# Side-chain replacements in a minibinder against an algal DNA repair methyltransferase

The target is a methylated-DNA–protein-cysteine methyltransferase from the Chlamydomonadales, a type of enzyme that repairs DNA by moving a methyl group from damaged guanine onto its own cysteine.

Target sequence: MAKRKRAERTEDAGKPNRPPTEFEERLYQLCKCIPAGKVSTYGALSAVLKSSPRAVGQALRRNPFAPVVPCHRVVASDMEIGGFSGGWGVSDPNVQRKRKLLEEEGIEFDGSVVRRTAALNAEELGRLLAEAK

The starting binder is a helical protein of 69 residues: MSEAEKERKLAELRRNYRILRRKAKKMKNPEHKRNAYNALYYMKMMIDGGEGDRASFYNEVARDFMGLD

Predicted complex (target, then binder):
Amino acid sequence: MAKRKRAERTEDAGKPNRPPTEFEERLYQLCKCIPAGKVSTYGALSAVLKSSPRAVGQALRRNPFAPVVPCHRVVASDMEIGGFSGGWGVSDPNVQRKRKLLEEEGIEFDGSVVRRTAALNAEELGRLLAEAK
Amino acid sequence: MSEAEKERKLAELRRNYRILRRKAKKMKNPEHKRNAYNALYYMKMMIDGGEGDRASFYNEVARDFMGLD
Repeated sequence: MAKRKRAERTEDAGKPNRPPTEFEERLYQLCKCIPAGKVSTYGALSAVLKSSPRAVGQALRRNPFAPVVPCHRVVASDMEIGGFSGGWGVSDPNVQRKRKLLEEEGIEFDGSVVRRTAALNAEELGRLLAEAK
Repeated sequence: MSEAEKERKLAELRRNYRILRRKAKKMKNPEHKRNAYNALYYMKMMIDGGEGDRASFYNEVARDFMGLD
């Protein structure tokens, strides 16, 4: 394999990480459909993608395009705020940042729980995705 | 979609890529600039691979980081 001398001689040392996979692209496209002031759940996204909430969560954690791809708008199925950027719990700094982003967009909380009226289900997500194409 | 329509789409994406590269060079916010360049890098990969629909997604992402419609 050719030796990679990019560290010693490159002016563009900040080459991007591997490109998103096709699954990650589909997820990010779907996630972009969630408007400000709304949220969805890992379960709803996974239902549209015919995947699992765990796979969705891992791909969102890797999201290289935040906040343009608004992974902060995805919460747990019980409407708990969930994790963000590898952090969990209401006192975690990354979770606090997620909460602030959602509040700036008009999301209301009861404790750490997002109001159900802000949530988009799988059918609504699927419709938004079809309209965006 | 016919082969002619696919080539027109790819040609349009190539023109957009060049325009967006020039705009990205002038960006002031370094984090947004890096994110725009990353999206453009993926856009070019998809264009070169004939993947117009996939390239269109990265075109949209890059424009969003630049604040373009």

The site on the target comprises a proline-rich loop around Pro19 and Pro20, a helix bearing Glu22, Glu25, Tyr28, Gln29 and Lys32, and a nonpolar loop from Pro64 to Val68. The binder faces it with helices 2 and 3. Both chains have a Phe65, so that residue's owner is always stated.

Every structure and binding effect described here is predicted by computation, not measured. Each mutant is made from the best design so far and compared with it.

## Tyr42→Leu and Phe57→Met

In binder helix 2, Tyr42 lies against target Pro16, Arg18, Pro19, Pro20 and Phe65, and hydrogen-bonds to the backbone of Asn17 and Arg18. In helix 3, Phe57 rests on target Tyr28 and Gln29. With leucine and methionine in their places, predicted affinity decreases.

Leu42 keeps most of the packing but neither hydrogen bond, and Met57 moves to target Glu25. The loss of either aromatic side chain could be responsible.

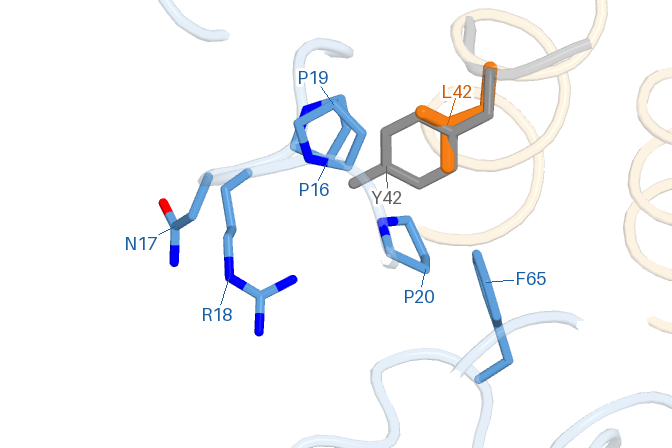
Tyr42→Leu beside target Pro16 to Pro20 and Phe65, with the old side chain gray, the new one orange and target residues blue. Here and below, any dashes link polar atoms that lie close in one sampled model; some don't hold up in repeat predictions, and the text doesn't count them.

## Ala4→Glu and Glu60→Ser

Ala4, in binder helix 1, has no lasting target contact, and Glu60, in helix 3, only grazes target Lys32. Replacing both leaves predicted affinity about the same, so the starting design stays. Glu4 and Ser60 are as little engaged as their predecessors, which probably explains the indifference.

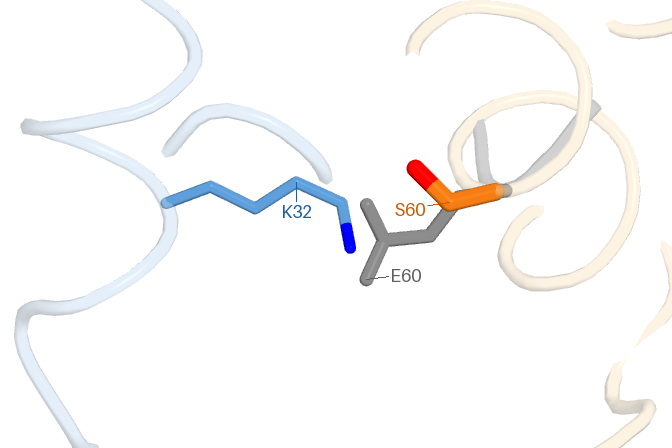
Glu60→Ser beside target Lys32.

## Tyr58→Trp and Phe65→Met

In helix 3, Tyr58 contacts target Pro20, Glu25 and Phe65 and hydrogen-bonds to Glu25, while binder Phe65 covers target Phe65 and Val68. The calculation has no clear preference, and the mutant is not kept.

Trp58 loses the hydrogen bond but reaches target Tyr28, and Met65 keeps both nonpolar partners. The binder shifts, gaining a hydrogen bond to the target backbone at Pro64 and losing one at Asn17. Gains and losses may cancel.

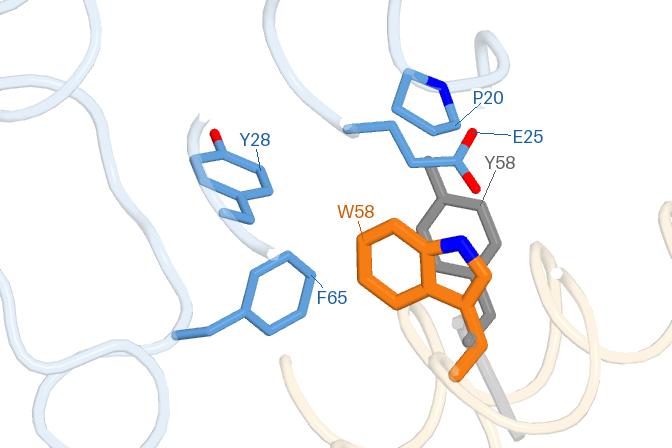
Tyr58→Trp among target Pro20, Glu25, Tyr28 and Phe65.

## Arg54→Leu and Glu60→Tyr

Arg54, in binder helix 3, forms salt bridges with target Glu22 and Glu25, whereas Glu60 just brushes target Lys32. This pair of replacements is computed to be strongly unfavorable.

No reliable binding arrangement emerges. Leucine cannot pair with acidic side chains, a likely cause, though the bulky tyrosine may contribute.

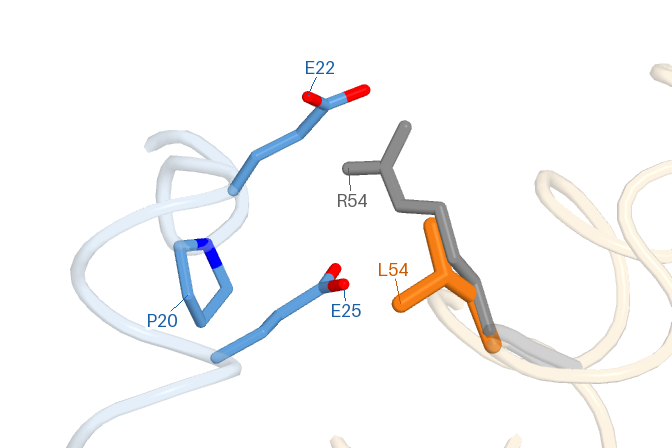
Arg54→Leu overlaid on the earlier design's pose, near target Pro20, Glu22 and Glu25.

## Tyr41→Glu and Tyr58→Trp

Tyr41, in binder helix 2, leans on target Pro16, and Tyr58 offers its hydroxyl to target Glu25. The double replacement is expected to hurt.

Glu41 finds a salt bridge with target Arg4, but the binder loses its packing against Pro16 and its hydrogen bonds to Asn17 and Glu25. Since Trp58 also appears in a neutral mutant, suspicion leans toward Glu41, without proof.

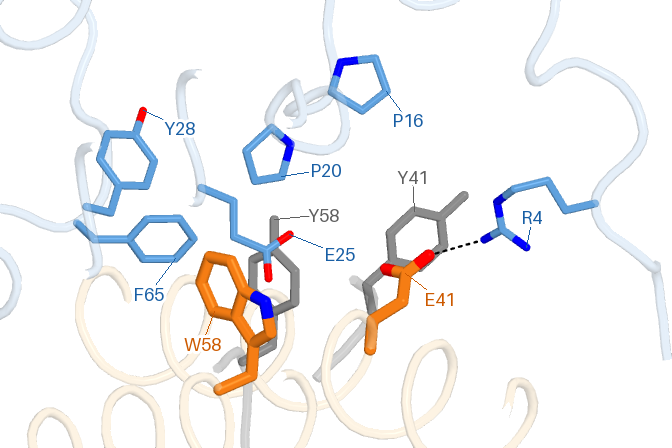
Tyr58→Trp and Tyr41→Glu with target Arg4, Pro16, Pro20, Glu25 and Phe65.

## Tyr42→Trp and Met45→Phe

Binder Tyr42 and Met45 both touch target Pro19 in the proline-rich loop. Enlarging the two is disfavored by the calculation.

Trp42 still lies along the loop, but without the backbone hydrogen bonds or contact with target Pro20 and Phe65. Phe45 adds a contact with target Arg4. Tyrosine's ability to span both loops may be worth more than extra bulk.

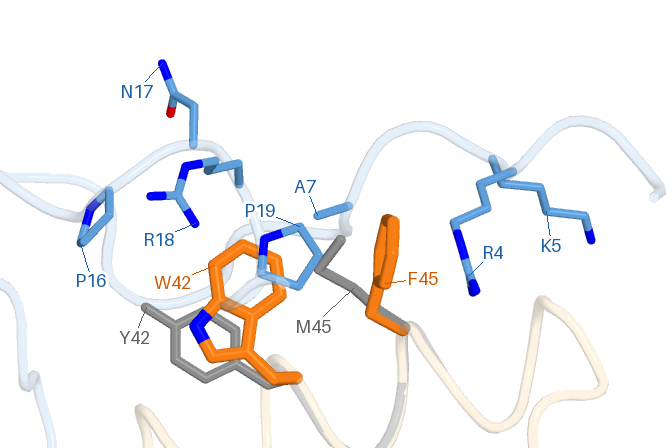
Tyr42→Trp and Met45→Phe near target Arg4 and Pro16 to Pro19, with the old binder overlaid on the new pose.

## Val61→Ser and Phe65→Lys

Binder Val61 and Phe65, a turn apart in helix 3, both press on target Phe65, and the latter also meets target Val68. Predicted affinity decreases sharply when they become polar.

The binder can no longer be placed with confidence. Serine and lysine are well hydrated and probably make poor covers for this hydrophobic patch.

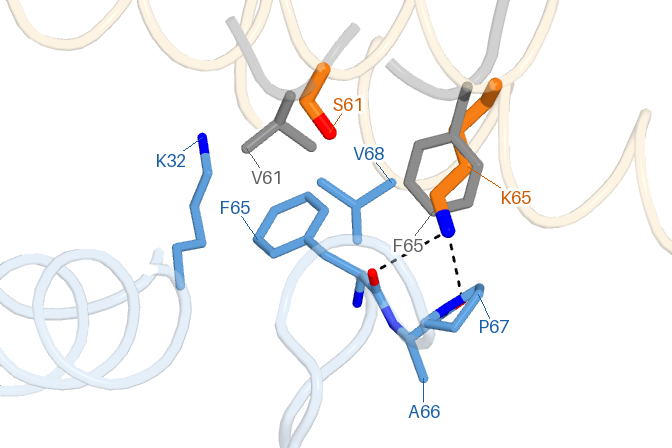
Phe65→Lys and Val61→Ser with target Lys32 and Phe65 to Val68.

## Arg54→His and Phe65→Lys

Binder Arg54 pairs with the two target glutamates, and binder Phe65 sits on the nonpolar loop. The calculation strongly disfavors this mutant.

Its position on the target is uncertain. Histidine is shorter than arginine and mostly uncharged, while lysine brings charge to a nonpolar surface, so helix 3 plausibly loses its hold at both ends.

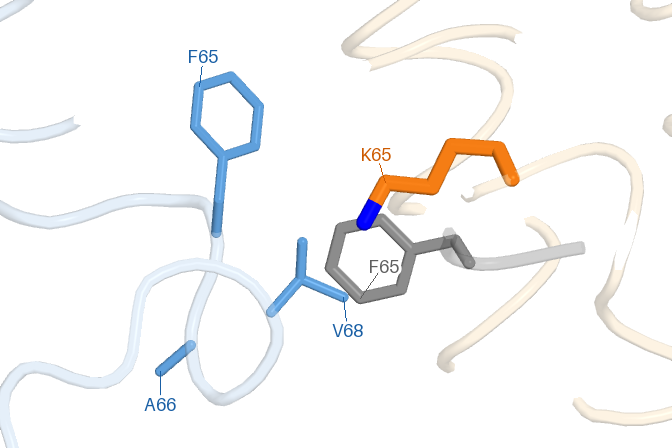
Phe65→Lys overlaid on the earlier design's pose, beside target Phe65, Ala66 and Val68.

## Phe57→Met and Glu60→Trp

Binder Phe57 meets Tyr28 and Gln29 on the target helix, with binder Glu60 at the fringe of target Lys32. These replacements are expected to hurt considerably.

Met57 touches target Glu25 and Gln29 but not Tyr28, and Trp60 lies against Lys32. Losing the contact between aromatic rings may matter, as may bulk at position 60, but the contacts do not explain so large an effect.

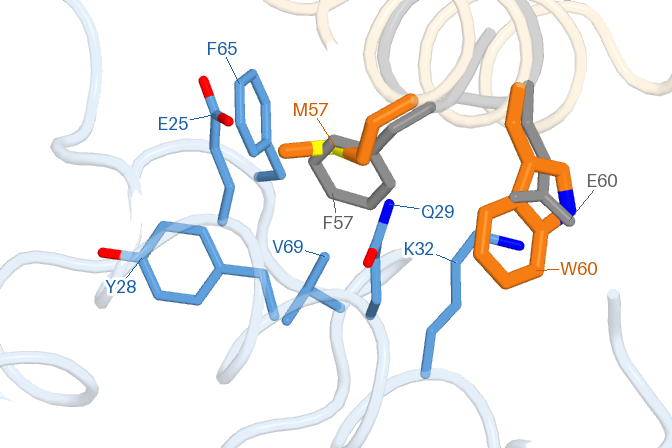
Phe57→Met and Glu60→Trp facing target Glu25, Tyr28, Gln29 and Lys32.

## Glu60→Met and Phe65→Gly

Binder Glu60 hardly reaches target Lys32, while binder Phe65 engages target Phe65 and Val68. The mutant is computed to be unfavorable.

Met60 settles against Lys32, but Gly65 retains only a glancing contact with Val68. Glycine leaves the patch uncovered and tends to destabilize helices, which probably outweighs any added packing.

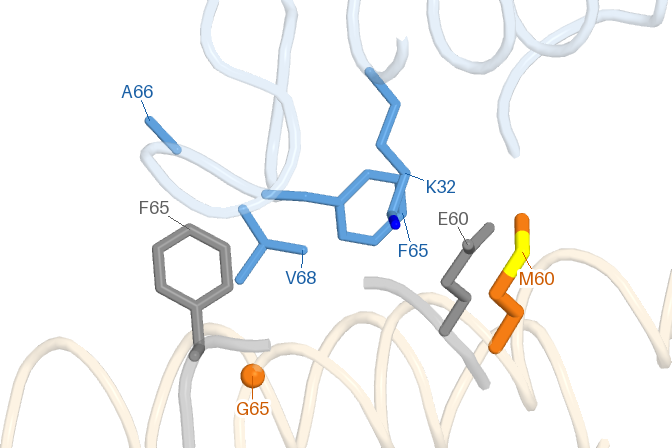
Phe65→Gly and Glu60→Met with target Lys32, Phe65, Ala66 and Val68.

## Tyr42→Glu and Phe65→Tyr

Binder Tyr42 spans both target loops, and binder Phe65 contacts the nonpolar one. Replacing them brings a large decrease in predicted affinity.

There is no dependable model of this complex. A charged glutamate among prolines seems more disruptive than one added hydroxyl at position 65, although neither is tested alone.

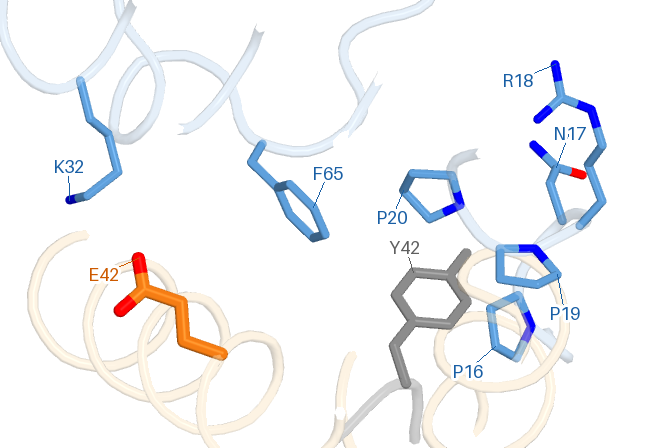
Tyr42→Glu overlaid on the earlier design's pose, with target Pro16 to Pro20 and Phe65.

## Asn38→Thr and Gly49→Lys

In binder helix 2, Asn38 touches target Pro16, and Gly49 has no steady partner. The calculation favors this mutant, which becomes the best design so far, and both replacements carry forward.

Thr38 rests on target Phe65, where its methyl group may suit the ring. Lys49 stays off the interface, but could steady the helix better than glycine. Their contributions cannot be separated.

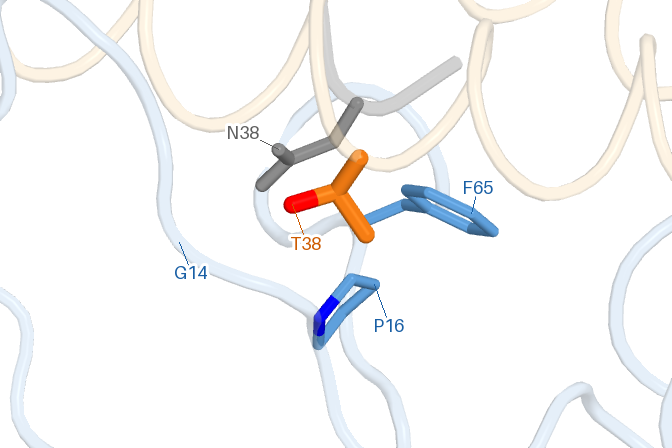
Asn38→Thr with target Gly14, Pro16 and Phe65.

## Thr38→Val and Val61→Glu

The newly installed Thr38 shares target Phe65 with binder Val61. Changing both is computed to be highly unfavorable.

Val38 turns to target Pro16. Glu61 forms a salt bridge with target Lys32 yet remains against target Phe65, and binder Phe57 loses target Tyr28. A new salt bridge probably cannot repay the cost of placing a charge on the hydrophobic patch.

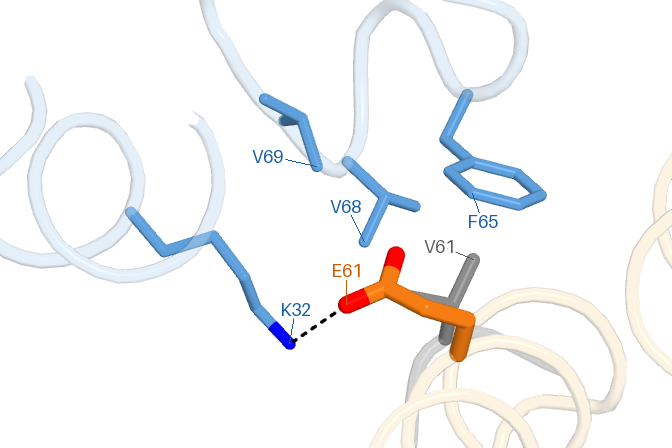
Val61→Glu among target Lys32, Phe65, Val68 and Val69.

## Tyr42→Asn and Arg54→Lys

Binder Tyr42 hydrogen-bonds to the proline-rich loop, and Arg54 bridges target Glu22 and Glu25. With asparagine and lysine, predicted affinity decreases steeply.

The binder shifts, Asn42 only skims the loops, and Lys54 pairs with Glu25 alone. Keeping polarity or charge appears insufficient without tyrosine's ring and reach or arginine's broad guanidinium group.

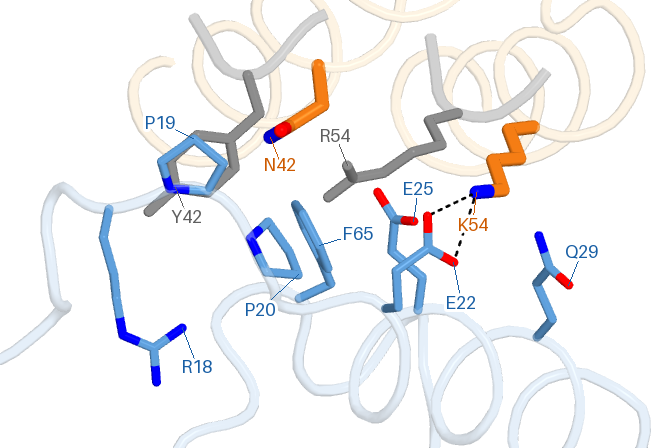
Tyr42→Asn and Arg54→Lys with target Arg18 to Pro20, Glu22, Glu25 and Phe65.

## Arg54→Ile and Tyr58→Trp

Binder Arg54 and Tyr58 converge on target Glu25, through a salt bridge and a hydrogen bond respectively. This mutant is heavily disfavored by the calculation.

Ile54 scarcely reaches Glu25, and Trp58 contacts only target Pro20 and Phe65. The target's two glutamates lose these polar partners, the likeliest reason for the decline.

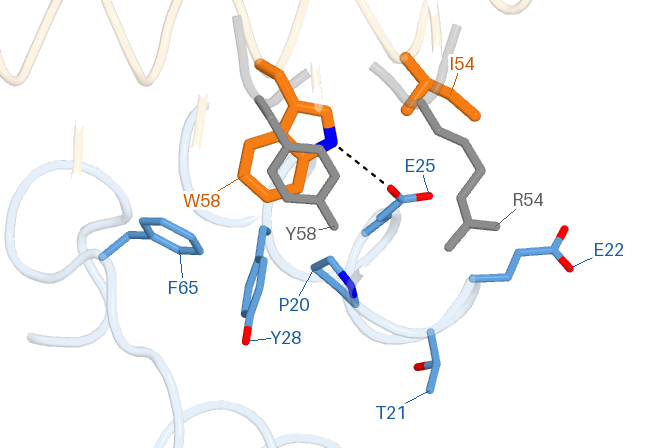
Tyr58→Trp and Arg54→Ile near target Pro20, Glu22, Glu25 and Phe65.

## Asn35→Val and Ala39→His

In binder helix 2, Asn35 lightly touches target Pro64 to Ala66, and Ala39 sits against target Phe65. The replacements are expected to hurt.

Val35 has no stable contact. His39 still meets target Phe65, but the binder moves, and its Thr38 and Phe65 both leave that ring. Histidine may be too large here, displacing its neighbors.

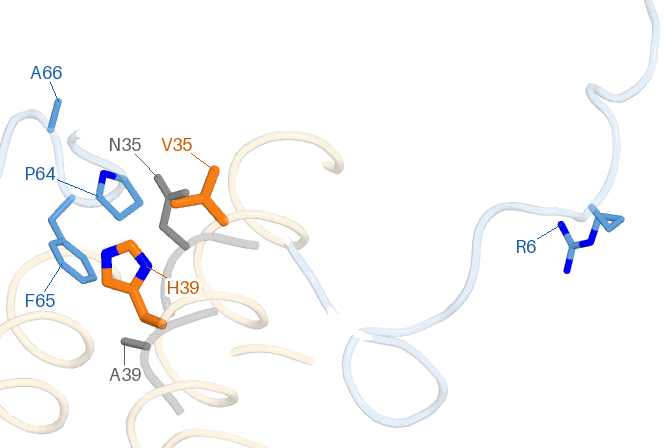
Ala39→His and Asn35→Val beside target Pro64, Phe65 and Ala66.

## Pro30→Phe and Glu31→Phe

Pro30 and Glu31, early in binder helix 2, make no persistent target contact. Predicted affinity is essentially unchanged with two phenylalanines, and they are not retained. Neither ring finds a partner, suggesting that hydrophobic surface adds little unless it meets the target.

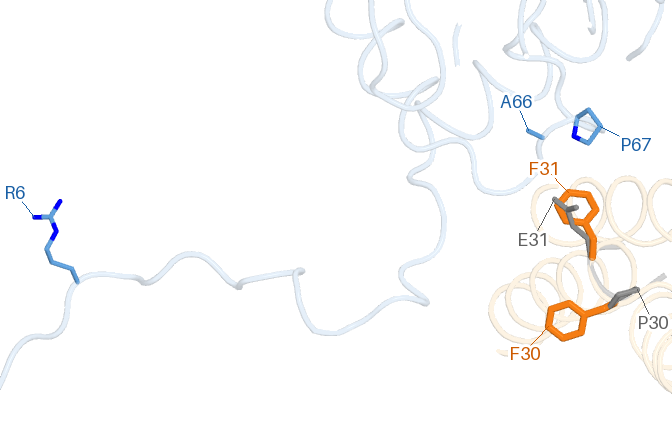
Pro30→Phe and Glu31→Phe with target Arg6, Ala66 and Pro67.

## His32→Tyr and Asp64→Asn

His32, in binder helix 2, has no regular partner, while Asp64, in helix 3, forms a salt bridge with target Lys32 and touches Val68. Predicted affinity increases, and this mutant becomes the best design so far.

Binder Tyr32 lies on target Pro67, a common pairing of aromatic ring and proline. Asn64 keeps Val68 and hydrogen-bonds to target Lys32, which now forms a salt bridge with binder Glu60. The gain could come from the added packing, the rearranged polar contacts or both.

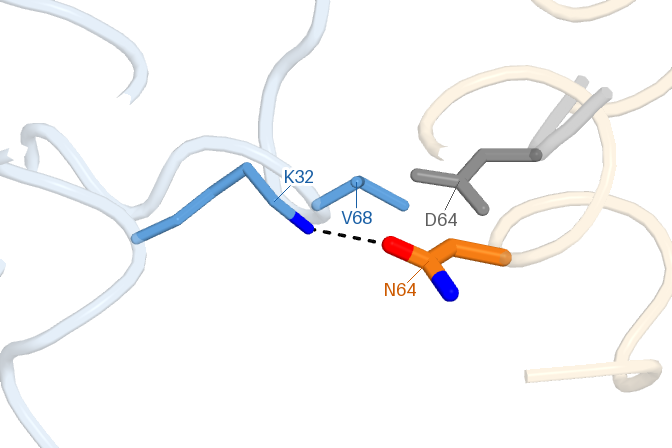
Asp64→Asn beside target Lys32 and Val68.

## Tyr37→Gln and Asn64→Val

Tyr37, in binder helix 2, lies outside the interface, and binder Asn64 contacts target Lys32 and Val68. The calculation disfavors replacing them.

Val64 keeps Val68 but cannot hydrogen-bond to the lysine. Binder Tyr32, Thr38 and Glu60 also lose packing contacts. A polar residue at position 64 may help organize this edge of the interface, though Gln37 could play a part.

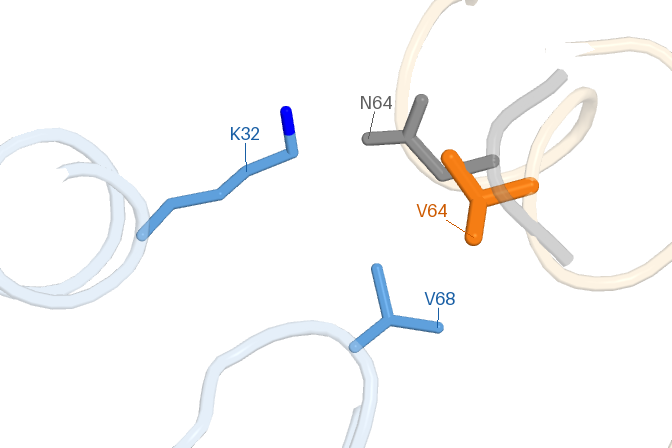
Asn64→Val beside target Lys32 and Val68.

## The resulting design and what the target asks for

The best design overall carries His32→Tyr, Asn38→Thr, Gly49→Lys and Asp64→Asn. The calculation favors it by a wide margin over the start and models its interface with confidence.

Final sequence: MSEAEKERKLAELRRNYRILRRKAKKMKNPEYKRNAYTALYYMKMMIDKGEGDRASFYNEVARNFMGLD

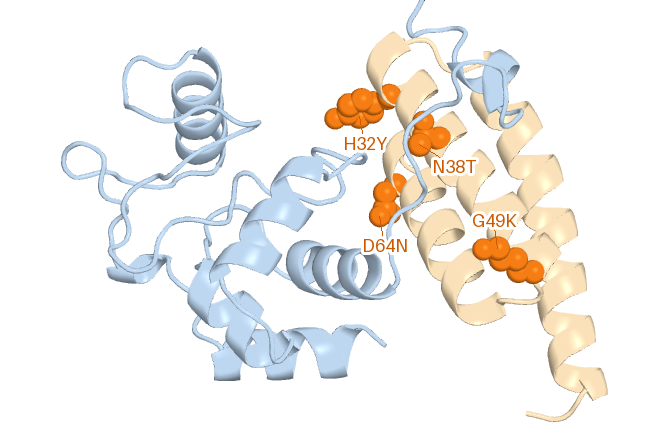
The final complex, with the target pale blue, the binder pale orange and side chains that differ from the start as orange spheres.

Because replacements come in pairs, preferences at single positions are inferences. The predictions favor a largely nonpolar cover over target Phe65 and Val68: threonine at binder position 38, a small alanine at 39, valine at 61 and phenylalanine at 65, where methionine may be tolerated. Along the proline-rich loop they favor binder Tyr42, which combines packing with backbone hydrogen bonds, with Met45 beside it.

Against the target helix, they favor binder Arg54 for the two glutamates, Tyr58 for Glu25 and Phe57 for Tyr28. At the edge, binder Glu60 and Asn64 give target Lys32 polar partners, and binder Tyr32 adds a ring against Pro67.

The predictions argue against replacing binder Tyr42, Arg54 or Phe57, putting charge at 61 or 65, stripping the side chain from 65, or adding bulk at 39 or 60. A new salt bridge or a larger side chain is not expected to help if it costs these central contacts.